# A nanobody against a pyridoxamine 5'-phosphate oxidase domain protein

The target is a pyridoxamine 5'-phosphate oxidase N-terminal domain-containing protein from the Terrabacteria group: MNDVVKFLSENPVQYLATVGRDGKAKCRPFMFCFEKDGRLWFCTNNQKEVYADMQNNPYIEVCVSNAGFAWIRLNDKAVFENNMEVKQACLDNPIVKQQYQSADNPIFEVFYLVEGNATIADFSGNPPRQFEL

The starting binder is a 120-residue nanobody: QVQLQESGGGLVQAGGSLRLSCAASGSNSWIYIMDWDRQAPGKQRELVATIYGRYSKDYADSVKGRFTISRDNAKNTVYLQMNSLKPEDTAVYYCNARALDFGLREGDYWGQGTQVTVSS

Modelled complex:
């Protein structure tokens, strides 16, 4: 398993930034679901501002730090896909289950990241480690 | 609180196989990350395998290709399939749960361990 997936999996509550439809930065807490078939998967509700932002401009950044004050930044393009297997797997999380109940809920959306890069950095003085997604 | 119980250990000849189980019970916490560790007498505890959610798995170099971690979320149980066992795999095997509560990391939970003994 690669270091990006490990970092995201060990720190699943993250922050996802979008370009707002007004051209201004927007950011909110967000959760990584899992890696599957080489893709980093996330989910959201199509009635939220974050979904509308990504429909207008799909370029996003995800950021999270760990307890040791290292952090990851993912700067990527979101691609939405109606994937029932992925939606069903996201429902393993009881927070997600409580919100949507079933994979066929029409407001429930999943997306993965493409065309991106990731950096893992810390305060060691070493250069950030870079990864292509 | 989460309670973990390992089972499936025992005595096996070198080259043999065992399947360990770790059943989780208790608290409403979501058990996102499960580890298997082992500790041989006089040695430090060693991380053997980790499963993150349903899909992502990681292994110590010493067991890659021989051990497989898996889970059954309906049963809240994690397994360690151990094939091609060697005498150096002899240890007490522990499972560990890294639980989340309300999307935040709650803490680590450990089982009591199950003994695996591989005779030459």
């Amino acid at each position: 398993m690669n270091d990006v997936v490990k970092f995201l999996s060990e720190n699943p509550v993250q922050y996802l930034a979008t370009v707002g439809r007004d051209g201004k930065a927007k950011c909110r807490p967000f959760m990584f679901c899992f890696e599957k078939d080489g893709r980093l998967w996330f989910c959201t509700n199509n009635q939220k501002e974050v979904y509308a932002d990504m429909q207008n401009n799909p370029y996003i950044e995800v950021c999270v730090s760990n307890a040791g004050f290292a952090w990851i930044r993912l700067n990527d393009k979101a691609v939405f896909e109606n994937n029932m297997e992925v939606k069903q797997a996201c429902l393993d999380n009881p927070i997600v289950k409580q919100q949507y109940q079933s994979a066929d809920n029409p407001i429930f959306e999943v997306f993965y990241l493409v065309e991106g890069n990731a950096t893992i950095a810390d305060f060691s003085g070493n250069p950030p480690r870079q990864f292509e997604l | 609180q989460v309670q973990l119980q390992e089972s499936g250990g025992g005595l096996v000849q070198a080259g043999g196989s065992l399947r360990l189980s770790c059943a989780a019970s208790g608290s409403n916490s979501w058990i996102y990350i499960m580890d298997w560790d082992r500790q041989a007498p006089g040695k430090q505890r060693e991380l053997v395998a980790t499963i993150y959610g349903r899909y992502s798995k990681d292994y110590a170099d010493s067991v890659k290709g021989r051990f497989t971690i898996s889970r059954d979320n309906a049963k809240n149980t994690v397994y360690l399939q151990m094939n091609s066992l060697k005498p150096e795999d002899t240890a007490v095997y522990y499972c560990n749960a890294r639980a989340l509560d309300f999307g935040l990391r709650e803490g680590d939970y450990w089982g009591q361990g199950t003994q695996v003994t591989v005779s030459s």

The site spans the target's N-terminal helix (K6, S9, E10), the loop at P12, the strand at F34 to K36, and the stretch from A89 to P94. The nanobody meets it with all three CDRs and framework residue N73. Numbering is sequential along each chain, with no antibody scheme. Every structure and outcome here is computed, and nothing has been measured.

## CDR2 and its neighbours

Round 1 makes the replacement K57I in CDR2, where the lysine only grazes target M1. Swapping it in is predicted to leave the nanobody a weaker binder. The variant has no reliable pose, and so faint an original contact does not explain the loss.

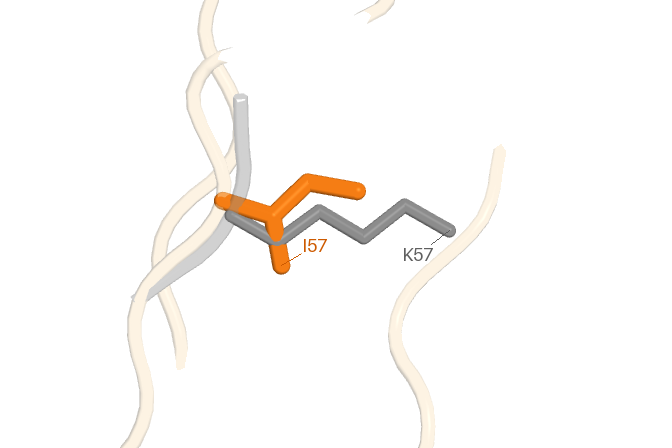
K57I on the earlier pose, with the old side chain gray and the new one orange; target residues, blue in these close-ups, are too distant to appear. Only one of the repeated predictions is pictured each time, with dashes for its possible hydrogen bonds; the description keeps to bonds found in a majority of the models.

Round 2 combines Y52H, R54H and L100K. Y52 lies against target M1, K6 and S9, R54 rests on A89 and forms a salt bridge with D92, and L100 in CDR3 covers P12. Predicted affinity falls sharply, and no pose can be trusted. Histidine is short and mostly neutral, so probably a poor substitute for arginine, but three contacts change at once.

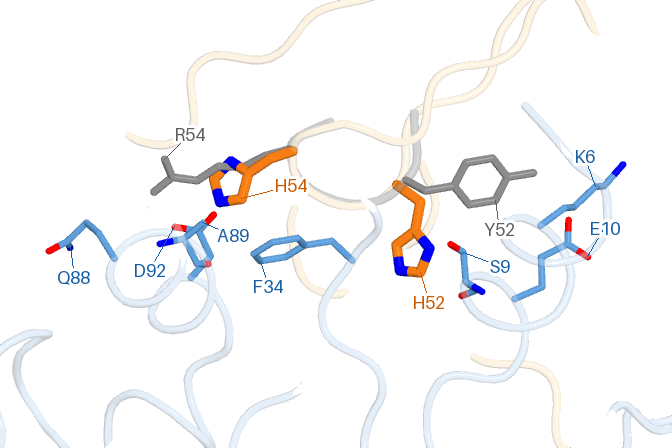
Y52H and R54H on the earlier pose, near target K6, S9, A89 and D92.

Round 3 tries R54Q, S56L and G103A. Beside R54's salt bridge, S56 brushes target V5 and E35, and G103 brushes V13, M31 and I95. For this binder, the set hinders predicted binding, and placement is uncertain. Glutamine's lack of charge is a plausible cause, though it is not isolated.

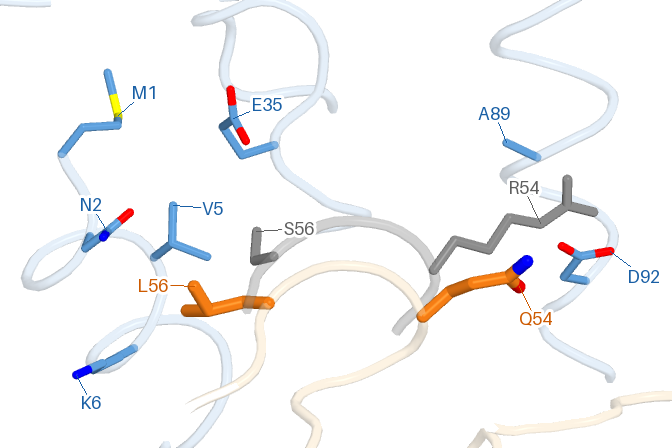
R54Q and S56L, with target V5, E35, A89 and D92.

Round 4 brings Y52R, Y55G and G103V. Y52 covers the target's first helix, Y55 lies across F34, K36 and A89, and G103 is marginal. The computed consequence is that binding worsens, with no dependable pose. Removing two aromatic rings likely costs packing surface.

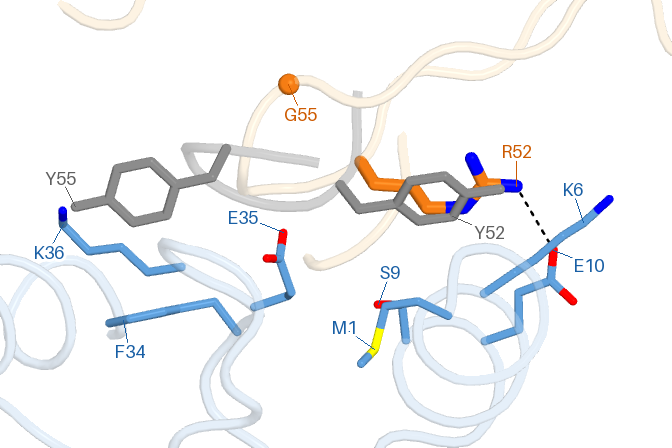
Y52R and Y55G, with target K6, S9, F34 and K36.

## The contacts at D92 and S9

Round 5 evaluates R54L alone, replacing the arginine that touches target A89 and pairs with D92. This binder is predicted to bind much more weakly than the best design so far, still the starting one. Its pose is unresolved. Leucine could suit an alanine neighbour but offers an aspartate nothing, which suggests that the charge matters.

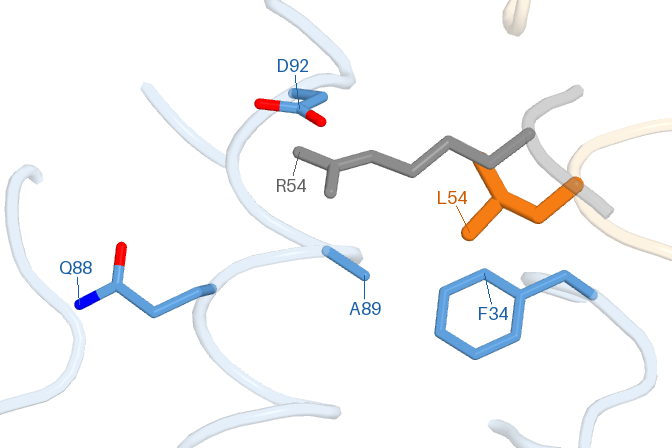
R54L, with target F34, Q88, A89 and D92.

Round 6 pairs R54Q, at that same salt bridge, with F102V, where the CDR3 ring just reaches target I95. Here, predicted binding gets worse, and the model cannot place the nanobody confidently. Losing the charge fits again, although the valine may contribute.

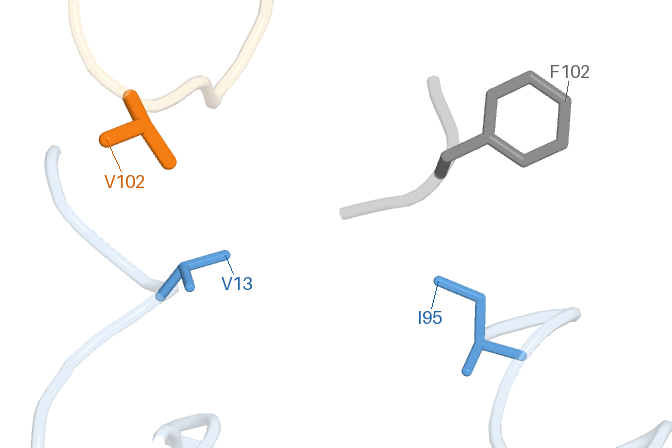
F102V on the earlier pose, near target V13 and I95.

Round 7 is Y52N alone, at the ring lying on target M1, K6 and S9. Swapping it in is expected to leave a far weaker binder. No convincing pose emerges. The small, polar amide probably cannot cover the helix as tyrosine does.

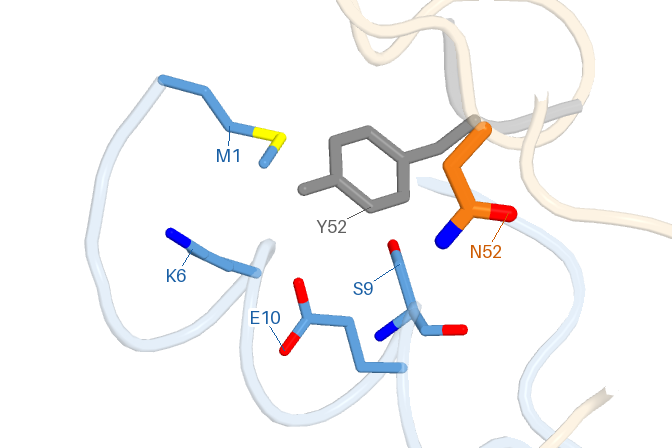
Y52N on the earlier pose, near target M1, K6, S9 and E10.

Round 8 modifies the binder through R54N, again at the contact with target A89 and D92. Computed affinity falls steeply, with no reliable pose. Since polar and nonpolar replacements both do badly alone, arginine's reach and positive charge seem to be what count.

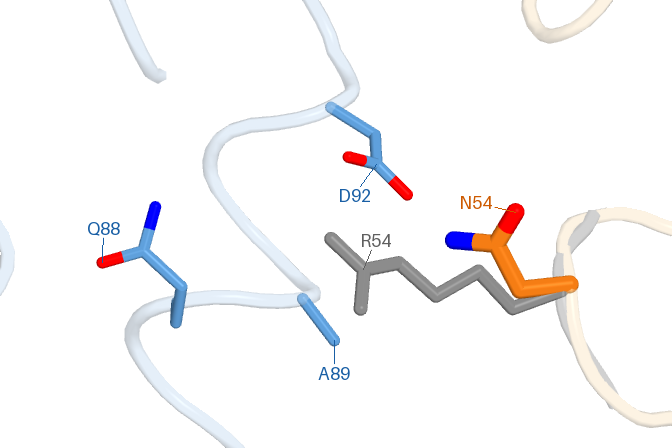
R54N on the earlier pose, near target Q88, A89 and D92.

## The aromatic residues and the CDR3 charges

Round 9 combines Y55F and R98E. Y55 sits on target F34, K36 and A89, while R98 forms a salt bridge with E10. The pair hinders binding in the prediction and leaves the pose uncertain. Placing a glutamate opposite a glutamate is the likelier problem, though the two effects are not separated.

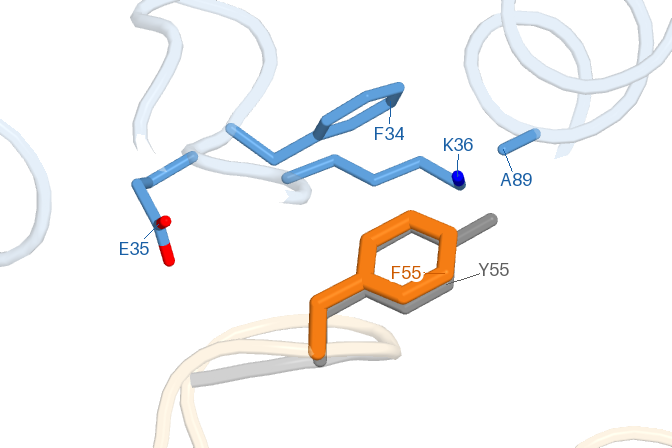
Y55F, with target F34, E35, K36 and A89.

Round 10 makes Y32F, Y52F and D58W. Y32 in CDR1 touches target S9 and hydrogen-bonds to the C33 backbone, Y52 lies on the first helix, and D58 skims M1. Modelled binding worsens greatly, and no pose is dependable. Either lost hydroxyl or the bulky tryptophan could be responsible.

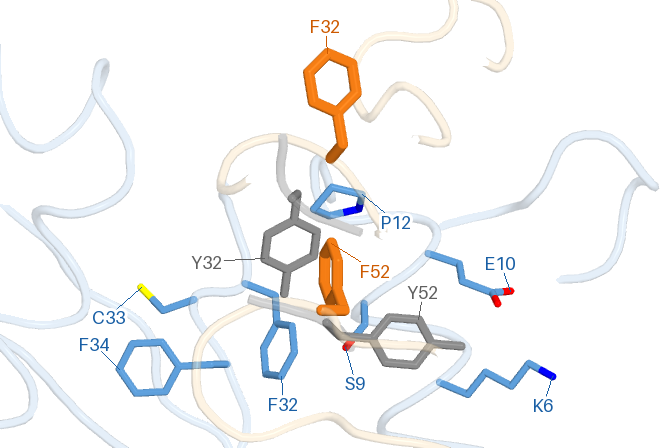
Y52F and Y32F on the earlier pose, near target K6, S9, P12 and C33.

Round 11 evaluates Y55F with L104A and E106R. Y55 covers target F34, K36 and A89, and neither CDR3 residue makes a lasting contact. This binder is predicted to bind far more strongly and becomes the best design so far, with all three replacements carried forward.

F55 keeps the same partners, A104 stays clear of the target, and R106 lightly touches E10 through V13. Binder W30 and Y32 gain target P12, and L100 gains V13. Meanwhile W30 leaves D92, and Y32 loses S9 and its bond to C33. Turning a negative charge positive near the acidic E10 may help, which would fit round 9, but no single replacement can take the credit.

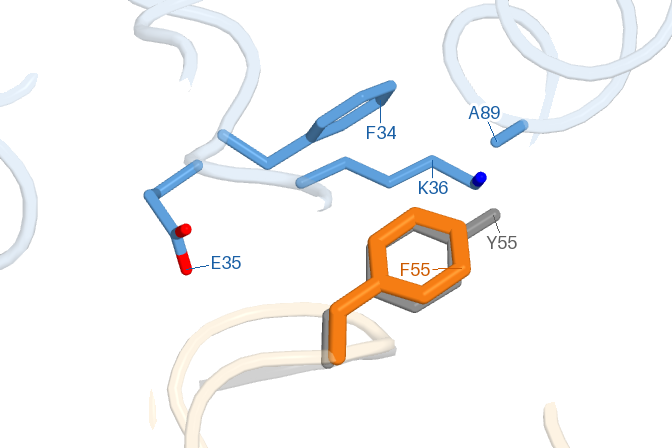
Y55F, beside target F34, E35, K36 and A89.

## Around P94 and the E35 strand

Round 12 tries S29L, W30F and S56N. S29 grazes target P94, W30 spans P12, M31, N93 and P94, and S56 now hydrogen-bonds to E35. This time predicted binding gets worse.

L29 makes no stable contact, and F30 touches D92, N93 and P94 but no longer P12 or M31. N56 lies against M1 and E35 and bonds to the E35 backbone. Binder Y52 gains E10 and L100 trades V13 for P12, while Y32 loses P12 and N73 loses its bond to D92. The smaller ring may be unable to bridge both sides of the site.

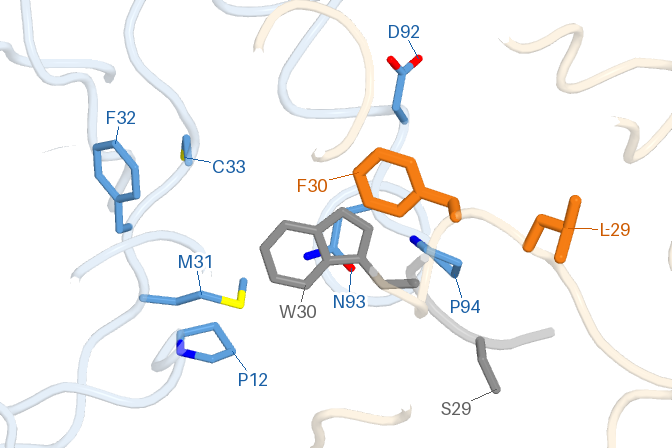
W30F and S29L, with target P12, M31, N93 and P94.

Round 13 combines G53S and F102N. G53 has no regular partner, and F102 by now rests on target P94 and I95. Swapping these in is predicted to give a stronger binder, so both are kept.

S53 lightly touches F34 and E35, and N102 has no persistent contact. Binder R106 gains a hydrogen bond to target N11, while S56 loses its bond to E35. The ring at 102 appears dispensable here, but these contacts do not clearly explain the gain.

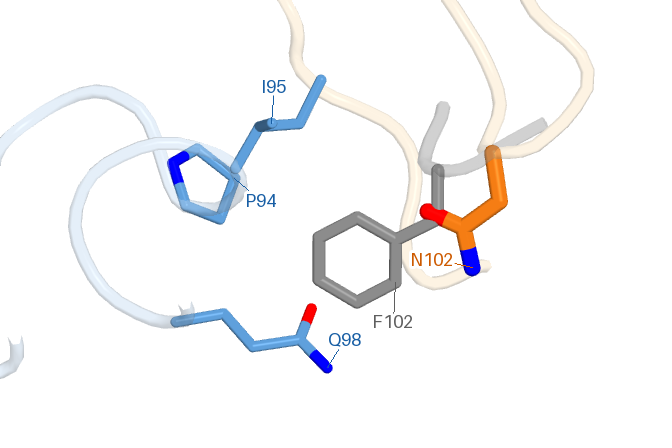
F102N, with target P94, I95 and Q98.

Round 14 modifies the binder through S56N alone, where the serine now only brushes target M1, V5 and E35. Predicted affinity rises, and the replacement is kept. N56 lies against E35 and hydrogen-bonds to its backbone, probably because the longer amide reaches the strand more readily. The same bond appears in round 12, suggesting that the loss there comes from the CDR1 replacements.

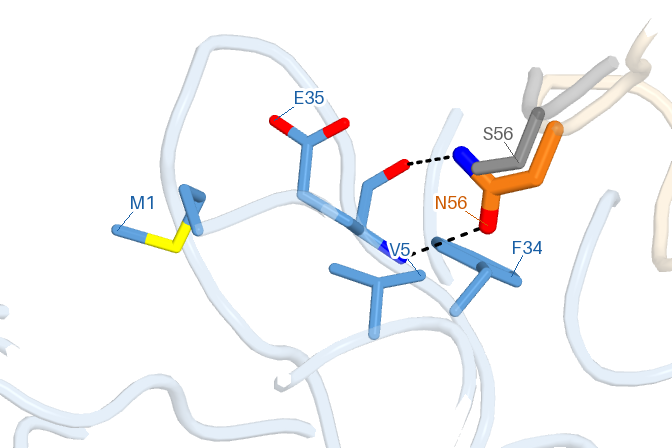
S56N, with target M1, V5, F34 and E35.

## From S9 to V13, and across to E85

Round 15 makes S29L, I33V and F55Y. S29 grazes target P94, I33 sits on E10, and F55 covers F34, K36, E85 and A89. For this binder, the combination hinders predicted binding.

The pose shifts. L29 has no steady partner, V33 only skims S9, and Y55 lacks the E85 contact. Binder W30 trades P12 and I95 for D92, Y32 loses P12, and Y52 gains packing and a hydrogen bond at E10. As in round 12, which shares S29L, leaving P12 may cost more than the new bond returns.

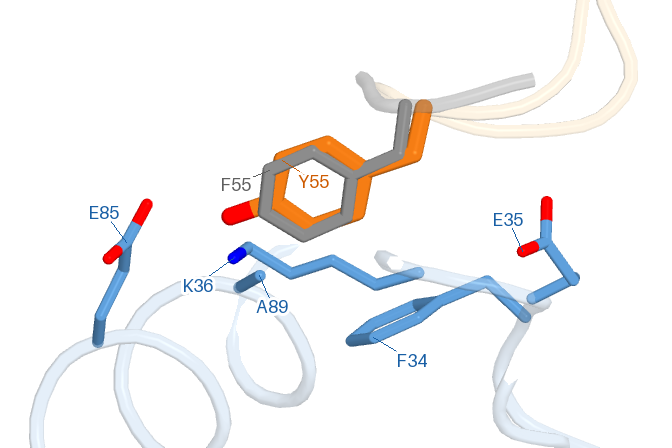
F55Y, with target F34, K36, E85 and A89.

Round 16 applies Y52N to the best design so far, where the tyrosine rests on target S9. Computed binding worsens sharply, and the pose becomes unreliable. This matches round 7 and suggests that the tyrosine matters more than its modest contact implies.

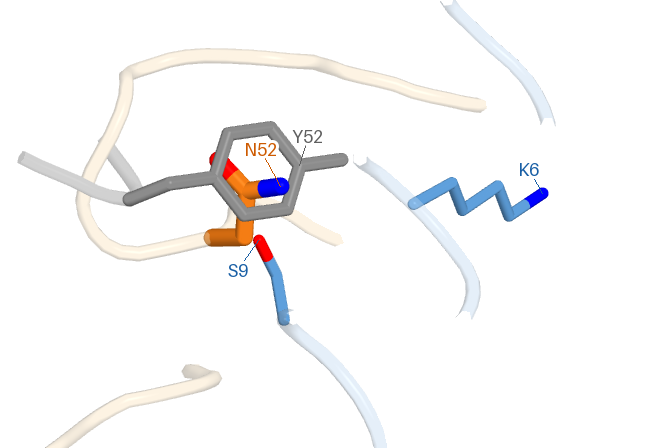
Y52N on the earlier pose, near target K6 and S9.

Round 17 evaluates L100Y, where the leucine only just reaches target V13. This binder is predicted to bind about as strongly as the best design so far, and the replacement is not kept. Y100 does settle against V13, so extra contact here seems to buy little.

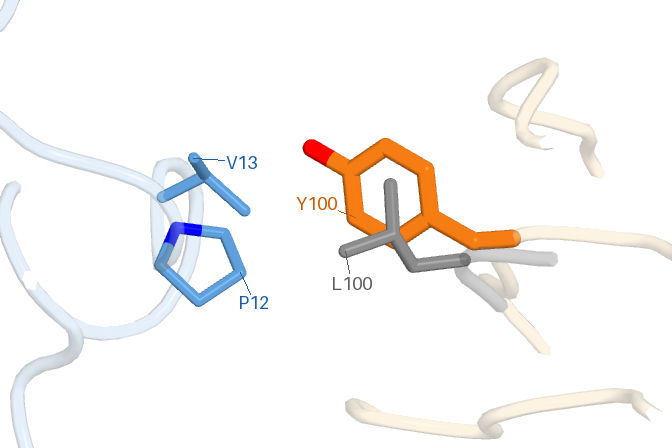
L100Y, with target P12 and V13.

## What this target wants

The best design overall comes from round 14 and carries G53S, Y55F, S56N, F102N, L104A and E106R. It has a confidently modelled interface and is predicted to bind far better than the start.

Its sequence is: QVQLQESGGGLVQAGGSLRLSCAASGSNSWIYIMDWDRQAPGKQRELVATIYSRFNKDYADSVKGRFTISRDNAKNTVYLQMNSLKPEDTAVYYCNARALDNGARRGDYWGQGTQVTVSS

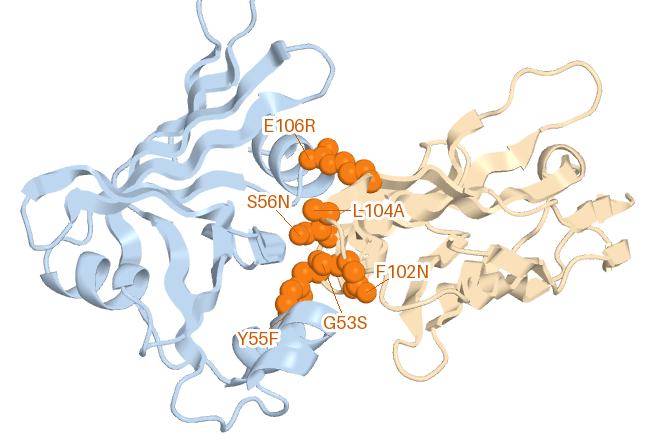
The final complex, with the target pale blue, the binder pale orange and the side chains that differ from the start as orange spheres.

The predictions favor an interface carried by CDR1 and CDR2. The clearest needs are the binder's long, positive R54, paired with target D92, and its aromatic Y52 on S9. Binder N56 supplies an amide for the target's E35 backbone, the one gain traced to a single replacement.

With less direct evidence, they favor a broad tryptophan at binder position 30 spanning target P12, M31 and N93 to I95, and phenylalanine at 55 over F34, K36, E85 and A89. Binder Y32 on target P12, I33 on E10, S53 on F34 and N73 bonded to D92 complete the surface. In CDR3, arginines at 98 and 106 accompany the better predictions, though neither is a main contact in the final model, and 100 accepts leucine or tyrosine.

The predictions argue against removing the charge at binder position 54, replacing Y52, or making K57I. More tentatively, they disfavor an acidic side chain facing target E10 and CDR1 changes that come with a loss of contact at P12.